# Reshaping a minibinder's interface with profilin

The target is profilin from Tetradesmus obliquus.

Target sequence: MVAGWSHTFSGLQERGLITGFAYITANGVSQPVTGPFVNECASGAASPQLQGIVAAAAAPEAPTSFDLWGTKLITLHHGNSCFMAVPTRSTGGGSNDGIVAVKAPNGVLLASFNKPTLPTIALTAVQEAAAAAFKRKRSPGDEGER

Starting minibinder: MSEEEEKELEKEFIIYIFNQIFFGNASEENREEVEKIYEEAKELLNEEDGLEKFKELMKKYKSDKYDDEDIDDIAEYLFERIKEYQ

A model of the two together, with the target as the first chain:
Amino acid sequence: MVAGWSHTFSGLQERGLITGFAYITANGVSQPVTGPFVNECASGAASPQLQGIVAAAAAPEAPTSFDLWGTKLITLHHGNSCFMAVPTRSTGGGSNDGIVAVKAPNGVLLASFNKPTLPTIALTAVQEAAAAAFKRKRSPGDEGER
Amino acid sequence: MSEEEEKELEKEFIIYIFNQIFFGNASEENREEVEKIYEEAKELLNEEDGLEKFKELMKKYKSDKYDDEDIDDIAEYLFERIKEYQ
Repeated sequence: MVAGWSHTFSGLQERGLITGFAYITANGVSQPVTGPFVNECASGAASPQLQGIVAAAAAPEAPTSFDLWGTKLITLHHGNSCFMAVPTRSTGGGSNDGIVAVKAPNGVLLASFNKPTLPTIALTAVQEAAAAAFKRKRSPGDEGER
Repeated sequence: MSEEEEKELEKEFIIYIFNQIFFGNASEENREEVEKIYEEAKELLNEEDGLEKFKELMKKYKSDKYDDEDIDDIAEYLFERIKEYQ
């Protein structure tokens, strides 16, 4: 089985654009899980905080703030199929990463990012990677219209 | 990416956030008003109580979607970003 999403997101991580990723579906946590998401998925199930984020990514409204990684994050972008949040306070042993969540056909793709990646670059890169990883085949036959 | 390109990209992101908080959209129709608010924020960077004044500025313009506690946190984030990318 080729896990196209995992190869694509591993590439983003190797390039330093994201610090980690996870894919959460109705069947639970897909492997692999990397970076700050490892502890949130340690039992093979997403933490309650991550489950809330998964729900928010598909919802018409998202929370303006939430807790993750021992840190309060604020939502700075919420689109139809994605959102992005950044940390406001780093307290104790929590991560200082931001998060991007993108709706995919069978679940939600999550990526973490940190400096030096700018939030807008992380958002764009993750959205493009998710689209590429799950692209649908175009209908053939449109070339005949010349 | 050059330092100047990063500053411009970050400014555009802050303008986008202001549009979302104040008007609930990403429309260019409010660009001039939002840029004036951005310039007000920059003037506050060097004032003794600039952050607290910036929080009040954002509460003045915010839509009713946001409560004051979240605006305080957003303001703290944005104030540091504006300062960093001068």

All structures and outcomes here are computed rather than measured, so read every effect on binding as a prediction.

## Helices 1 and 4 against the target's strands

Trial 1 takes the starting design as the baseline and mutates Phe13 to Ser and Asp73 to Met. The pair is predicted to be harmful. Phe13, in the binder's helix 1, rests against the target's Leu76, Met84, Pro119 and Thr120, whereas the small, polar serine meets Leu118 instead as the binder shifts. In helix 4, Met73 keeps aspartate's contact with target Thr88 but cannot form its salt bridge to target Lys72. Either the lost nonpolar cover or the lost charge pair could be responsible, and neither mutation is kept.

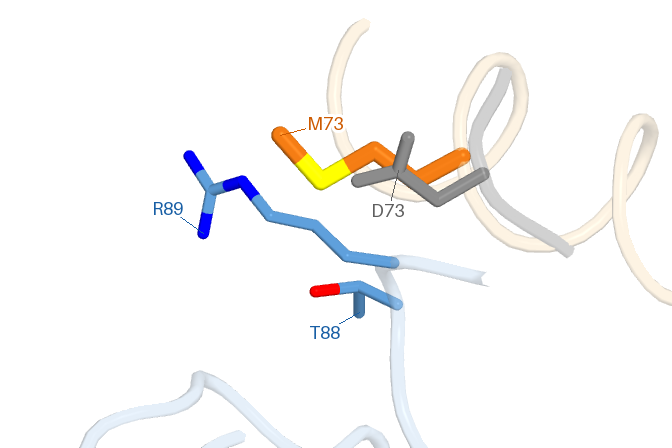
Asp73 to Met near target Thr88 and Arg89, with the old binder overlaid on the new pose; close-ups show old side chains in gray, new ones in orange and target residues in blue. Each close-up shows one of several predicted models, with close polar atoms joined by dashes; the text goes by what most predictions agree on, which may be fewer bonds.

Trial 2 changes Glu10 to Gly and Tyr77 to Leu, and a weaker binder is expected. Tyr77, in helix 4, lies across Ile74, Leu76 and Val86 on the target's strands. The shorter leucine only grazes target Pro87 and Thr88. Gly10 gives up a faint contact with target Leu118 and Pro119, and glycine tends to loosen helices. The binder also moves, breaking the hydrogen bond from its Tyr16 to target His77. The baseline stays.

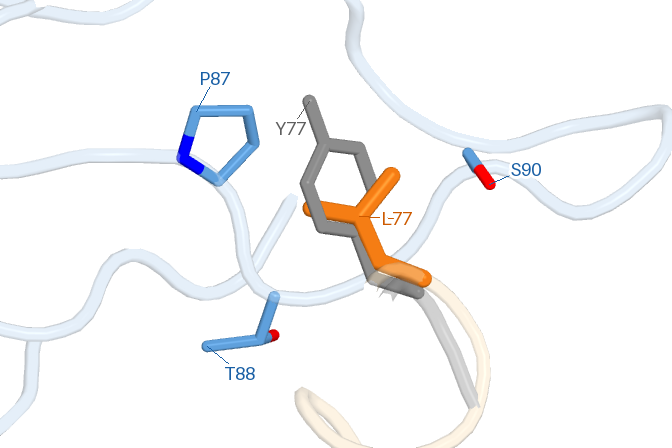
Tyr77 to Leu beside target Pro87, Thr88 and Ser90, with the old binder overlaid on the new pose.

In trial 3, Leu9 to Arg and Glu69 to Gln are together predicted to be harmful. Leu9 makes a nonpolar contact from helix 1 to target Ile121, while arginine only skims Ile121 and Leu118, a surface that probably suits its charge poorly. Binder position 69 stays at the fringe of target Lys72. As the binder shifts, its Phe13 and Tyr77 both leave target Leu76. The mutations are dropped.

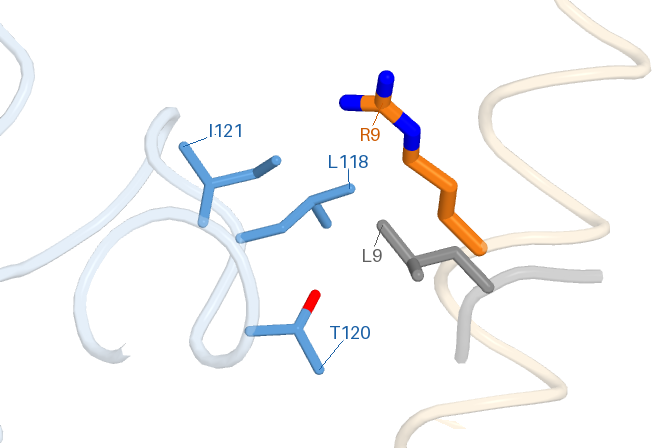
Leu9 to Arg with target Leu118, Thr120 and Ile121.

Trial 4 mutates Phe13 to Tyr and Asp73 to Val. This variant is expected to be a much weaker binder and is set aside. It cannot be placed reliably on the target, so only the old contacts offer clues. Tyrosine would bring a hydroxyl into the largely nonpolar patch around target Leu76 and Met84. Valine cannot pair with the charge of target Lys72, and its branching near the backbone is unfavorable in helices.

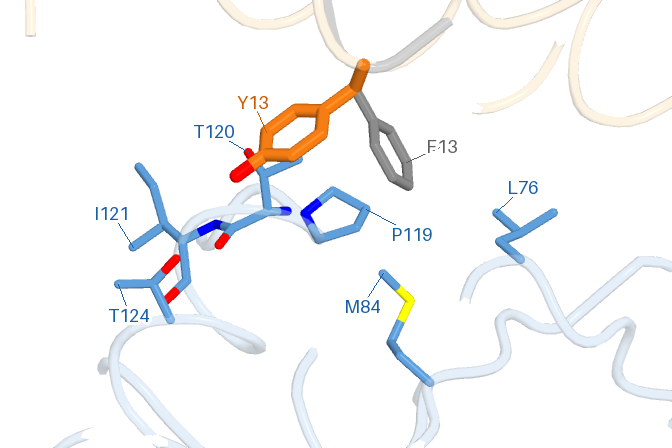
Phe13 to Tyr, overlaid on the earlier design's pose, among target residues including Leu76, Met84, Pro119 and Thr120.

## The flanks near target Thr64 and Leu118

Trial 5 combines Glu6 to Gln with Lys65 to Leu, a change predicted to be harmful. Glu6, early in helix 1, leans on target Leu118, but glutamine finds no lasting contact. In the binder's loop, position 65 only brushes target Thr64 with either side chain. The binder settles differently, drawing its Phe13 off target Leu76 and Met84, so the cost may lie away from the mutated sites. The baseline is unchanged.

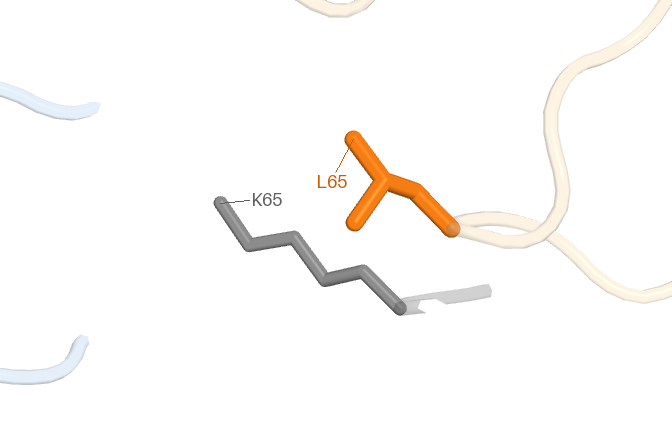
Lys65 to Leu, with no target residue near enough to be drawn.

Trial 6 changes Tyr66 to Lys and Arg81 to Phe. The prediction is strongly harmful, and both are discarded. In the baseline, the loop residue Tyr66 sits against target Thr64, while Arg81 in helix 4 lies near another positive charge, target Lys115. Removing that repulsion might seem useful, yet no dependable bound arrangement emerges. Loss of the Tyr66 ring is a possible cause, though the two mutations cannot be separated.

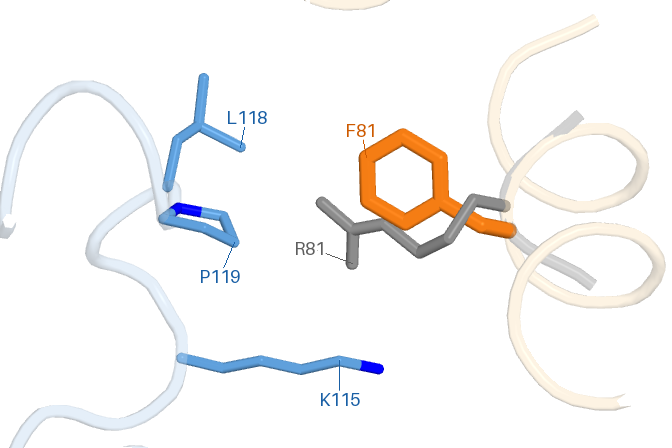
Arg81 to Phe, overlaid on the earlier design's pose, near target Lys115, Leu118 and Pro119.

## Along helix 1, from target His77 to Leu118

Trial 7 mutates Tyr16 to Asn and Glu80 to Asp, and the result is expected to be a stronger binder. Tyr16 lies against target His77 and hydrogen-bonds to it, while Asn16 has no steady partner. Neither side chain at position 80, in helix 4, holds a target contact. Elsewhere, binder Gln20 gains a hydrogen bond to the backbone of target His78. That may compensate, but the contacts do not fully explain the gain. Both mutations enter the baseline.

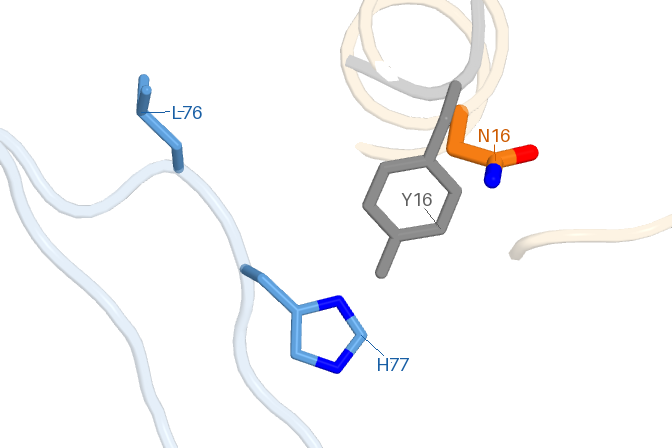
Tyr16 to Asn beside target Leu76 and His77.

Trial 8 introduces Phe13 to Pro and Glu84 to Val, which are predicted to be harmful together. Of phenylalanine's target partners, proline retains only Thr120. It also lacks the backbone NH that a helix uses for hydrogen bonding, so it may distort helix 1. The binder shifts, and its Glu6 and Leu9 let go of target Leu118 and Ile121. Binder position 84 has no stable contact before or after. Neither mutation carries forward.

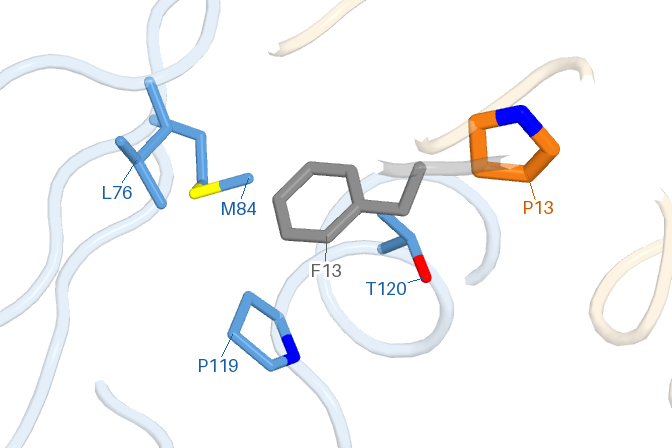
Phe13 to Pro with target Leu76, Met84, Pro119 and Thr120.

With Glu6 to Asn and Glu10 to Met, trial 9 yields what is expected to be a weaker binder. The local contacts offer little explanation: Asn6 still rests on target Leu118, and Met10 grazes target Leu118 and Pro119 as glutamate does. Binder Arg81 does come close to target Lys115 again, which may add repulsion. The baseline keeps both glutamates.

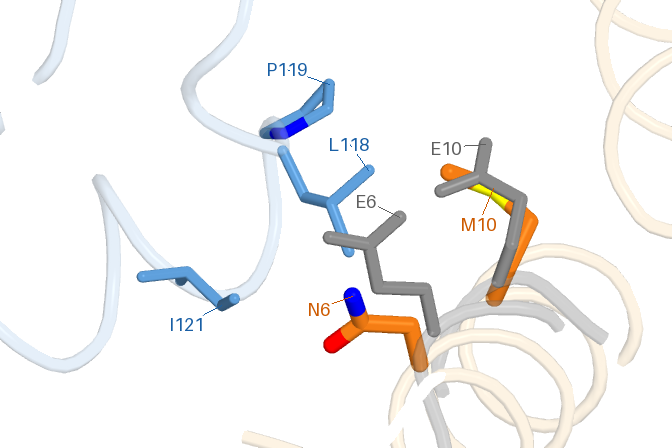
Glu6 to Asn and Glu10 to Met near target Leu118, Pro119 and Ile121.

## Helix 4 and its neighboring loops

Trial 10 changes Glu10 to Asp and Asp73 to Asn. Although both are conservative, the pair is predicted to be very harmful and is not kept. The variant has no trustworthy placement on the target. Asparagine has roughly aspartate's shape but lacks the charge for a salt bridge to target Lys72. Methionine and valine at binder position 73 also appear in unfavorable variants, suggesting that the charge matters, although each comes with a second mutation.

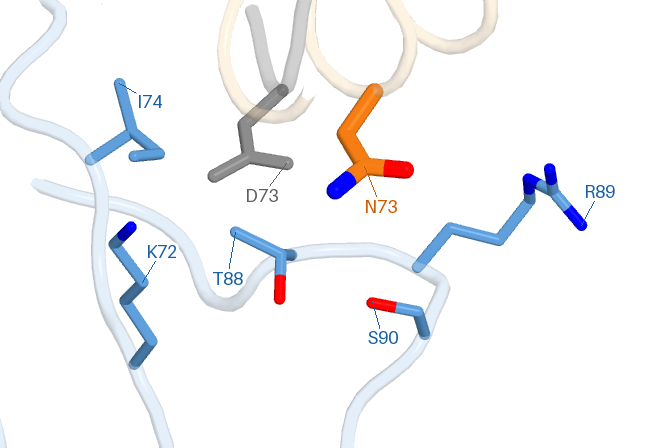
Asp73 to Asn among target Lys72, Ile74, Thr88, Arg89 and Ser90.

Trial 11 pairs Glu6 to Pro with Glu69 to Trp, and a far weaker binder is expected. Its position on the target is too uncertain to yield new contacts. Proline could disturb the start of helix 1, where Glu6 meets target Leu118. Tryptophan puts a bulky ring where an acid lightly touches target Lys72, possibly crowding that edge. The baseline stands.

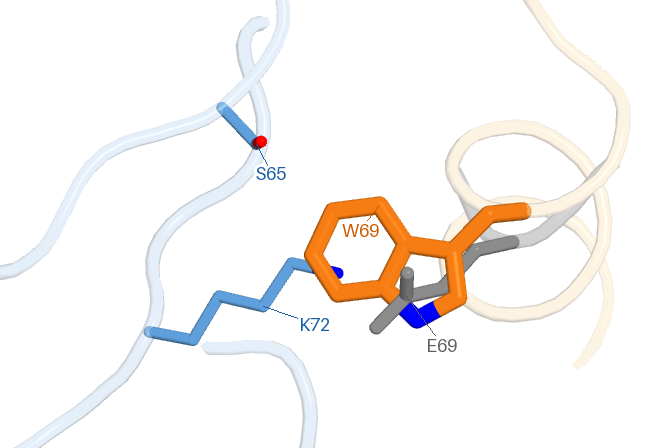
Glu69 to Trp near target Ser65 and Lys72.

In trial 12, the mutations are Arg81 to Phe and Tyr85 to Ile, and their predicted effect is harmful. Binder position 81 remains marginal, just reaching target Pro119. Tyr85, just past helix 4, lies against target Leu118, and isoleucine loses that contact. Binder Glu10 now settles on Leu118 and binder Asp80 forms a salt bridge with target Arg89, but these gains apparently fall short. Both mutations are left behind.

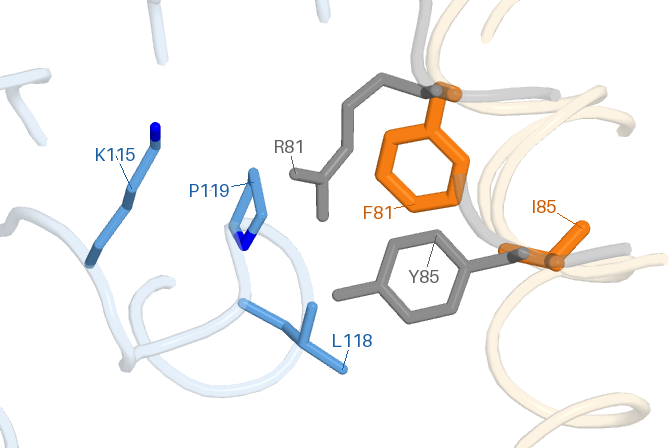
Arg81 to Phe and Tyr85 to Ile with target Lys115, Leu118 and Pro119.

Trial 13 mutates Tyr66 to Thr and Glu84 to Leu. The variant is expected to be a much weaker binder, so the baseline holds. Threonine hardly reaches target Thr64, and the neighboring binder Lys65 loses its packing there too. Position 84 has no lasting target contact in either form. Together with trial 6, this suggests that the loop benefits from tyrosine's large ring, though neither trial isolates it.

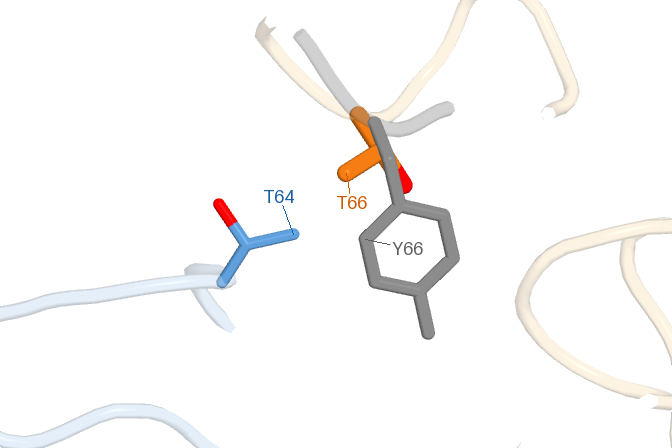
Tyr66 to Thr beside target Thr64.

## The surface around target Thr75 and Leu76

Trial 14 changes Asn16 to Tyr and the binder's Ile74 to Tyr. The combination is predicted to be helpful. The old isoleucine, in helix 4, touches only the target's own Ile74. Tyrosine spreads over target Ile74, Thr75 and Leu76 and hydrogen-bonds to the backbone of target Thr64 and Thr75. A ring tipped with a hydroxyl plausibly suits this mix of nonpolar side chains and accessible backbone.

Meanwhile, the restored Tyr16 regains its packing and hydrogen bond with target His77, as binder Gln20 releases target His78 and binder Phe13 leaves target Pro119. Either tyrosine may contribute, and both join Asp80 in the baseline.

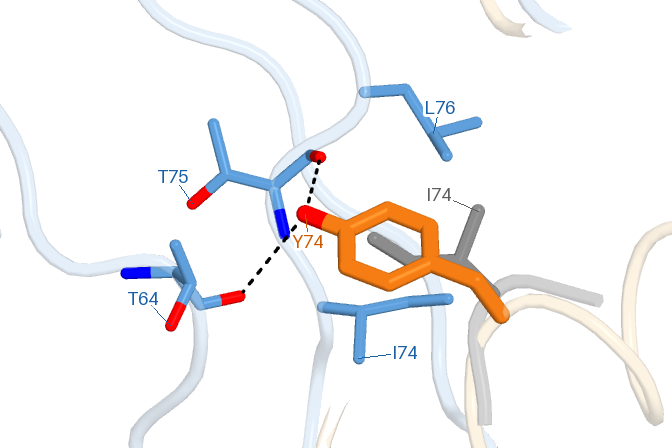
Binder Ile74 to Tyr against target Thr64, Ile74, Thr75 and Leu76.

Trial 15 tries Ile17 to Val with Val34 to Thr, which is predicted to be harmless, leaving binding about the same. Valine is one carbon smaller than isoleucine but still reaches from helix 1 to target Leu76. Position 34, in helix 2, has no steady target contact either way. A new contact between binder Leu9 and target Thr120 brings no evident advantage, and the baseline is retained.

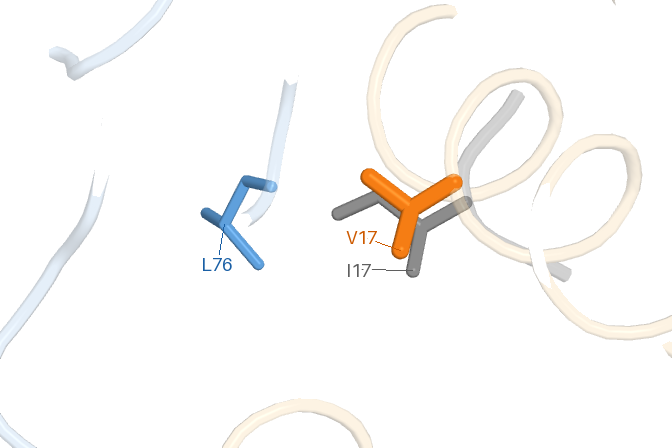
Ile17 to Val next to target Leu76.

Trial 16 mutates Tyr74 to Trp and Glu76 to Arg, both in helix 4. A much weaker binder is expected. Tryptophan covers the same target residues, Ile74, Thr75 and Leu76, but makes neither of tyrosine's hydrogen bonds to the backbone. Arginine turns a salt bridge with target Arg89 into a meeting of like charges. Binder Ile17 also loses target Leu76. Preserved ring packing seems unable to offset these losses, and the pair is rejected.

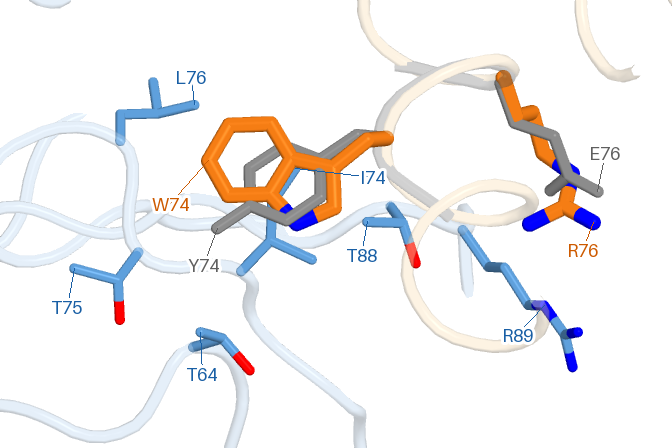
Tyr74 to Trp and Glu76 to Arg with target Thr64, Ile74, Thr75, Leu76, Thr88 and Arg89.

Trial 17 changes Glu6 to Lys and Phe13 to Leu, and the pair is predicted to be helpful. Lys6 still lies on target Leu118, presumably through its hydrocarbon stem. Leu13 meets target Pro119 in place of Leu76, Met84 and Thr120. Binder Met1 and Glu10 gain contacts with target Ile121 and Leu118, respectively, and binder Tyr16 hydrogen-bonds to the backbone of target His78. Unlike serine, tyrosine or proline, leucine is both fully nonpolar and well suited to a helix, which may let helix 1 seat better. The credit belongs to the pair, and both are kept.

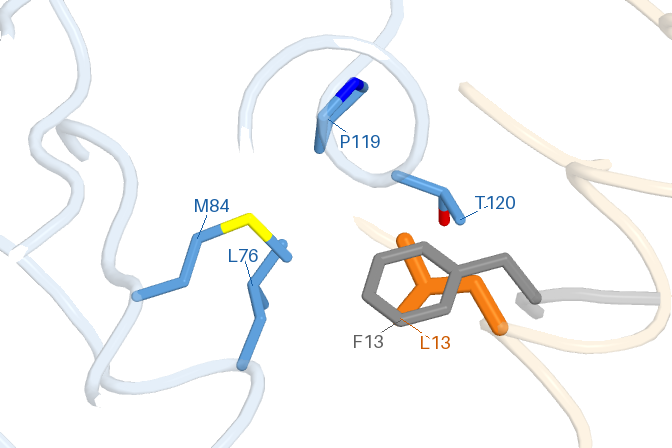
Phe13 to Leu among target Leu76, Met84, Pro119 and Thr120.

## The whole interface

The best design is the baseline after trial 17. It differs from the start by Glu6 to Lys, Phe13 to Leu, Ile74 to Tyr and Glu80 to Asp. It is expected to be a far stronger binder than the starting design, and its interface is modeled with confidence.

Final sequence: MSEEEKKELEKELIIYIFNQIFFGNASEENREEVEKIYEEAKELLNEEDGLEKFKELMKKYKSDKYDDEDIDDYAEYLFDRIKEYQ

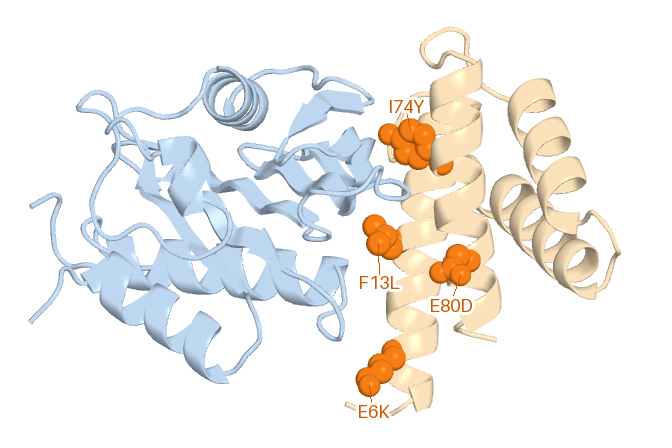
The final complex, with the target in pale blue, the binder in pale orange and side chains that differ from the start as orange spheres.

The predictions favor a binder that covers this target's strands with aromatic rings and meets the nearby positive charges with acids. On helix 4, Tyr74 combines packing with hydrogen bonds to the backbone of target Thr64 and Thr75, while Tyr77 covers target Ile74, Leu76 and Val86. Binder Asp70 and Asp73 pair with target Lys72, and binder Glu76 with target Arg89. In the preceding loop, Tyr66 supplies a ring against target Thr64.

On helix 1, the predictions favor aliphatic side chains: Leu9 against target Ile121, Leu13 against target Pro119, and isoleucine or valine at position 17 against target Leu76. Binder Tyr16 engages target His77 and His78, though it appears replaceable.

Because the mutations come in pairs, the cautions are inferences. In the binder, the predictions argue against proline or glycine in helix 1, a charge at position 9, a hydroxyl at 13, losing the rings at 66 and 77, losing the backbone hydrogen bonds made by Tyr74, and removing or reversing the negative charges at 73 and 76.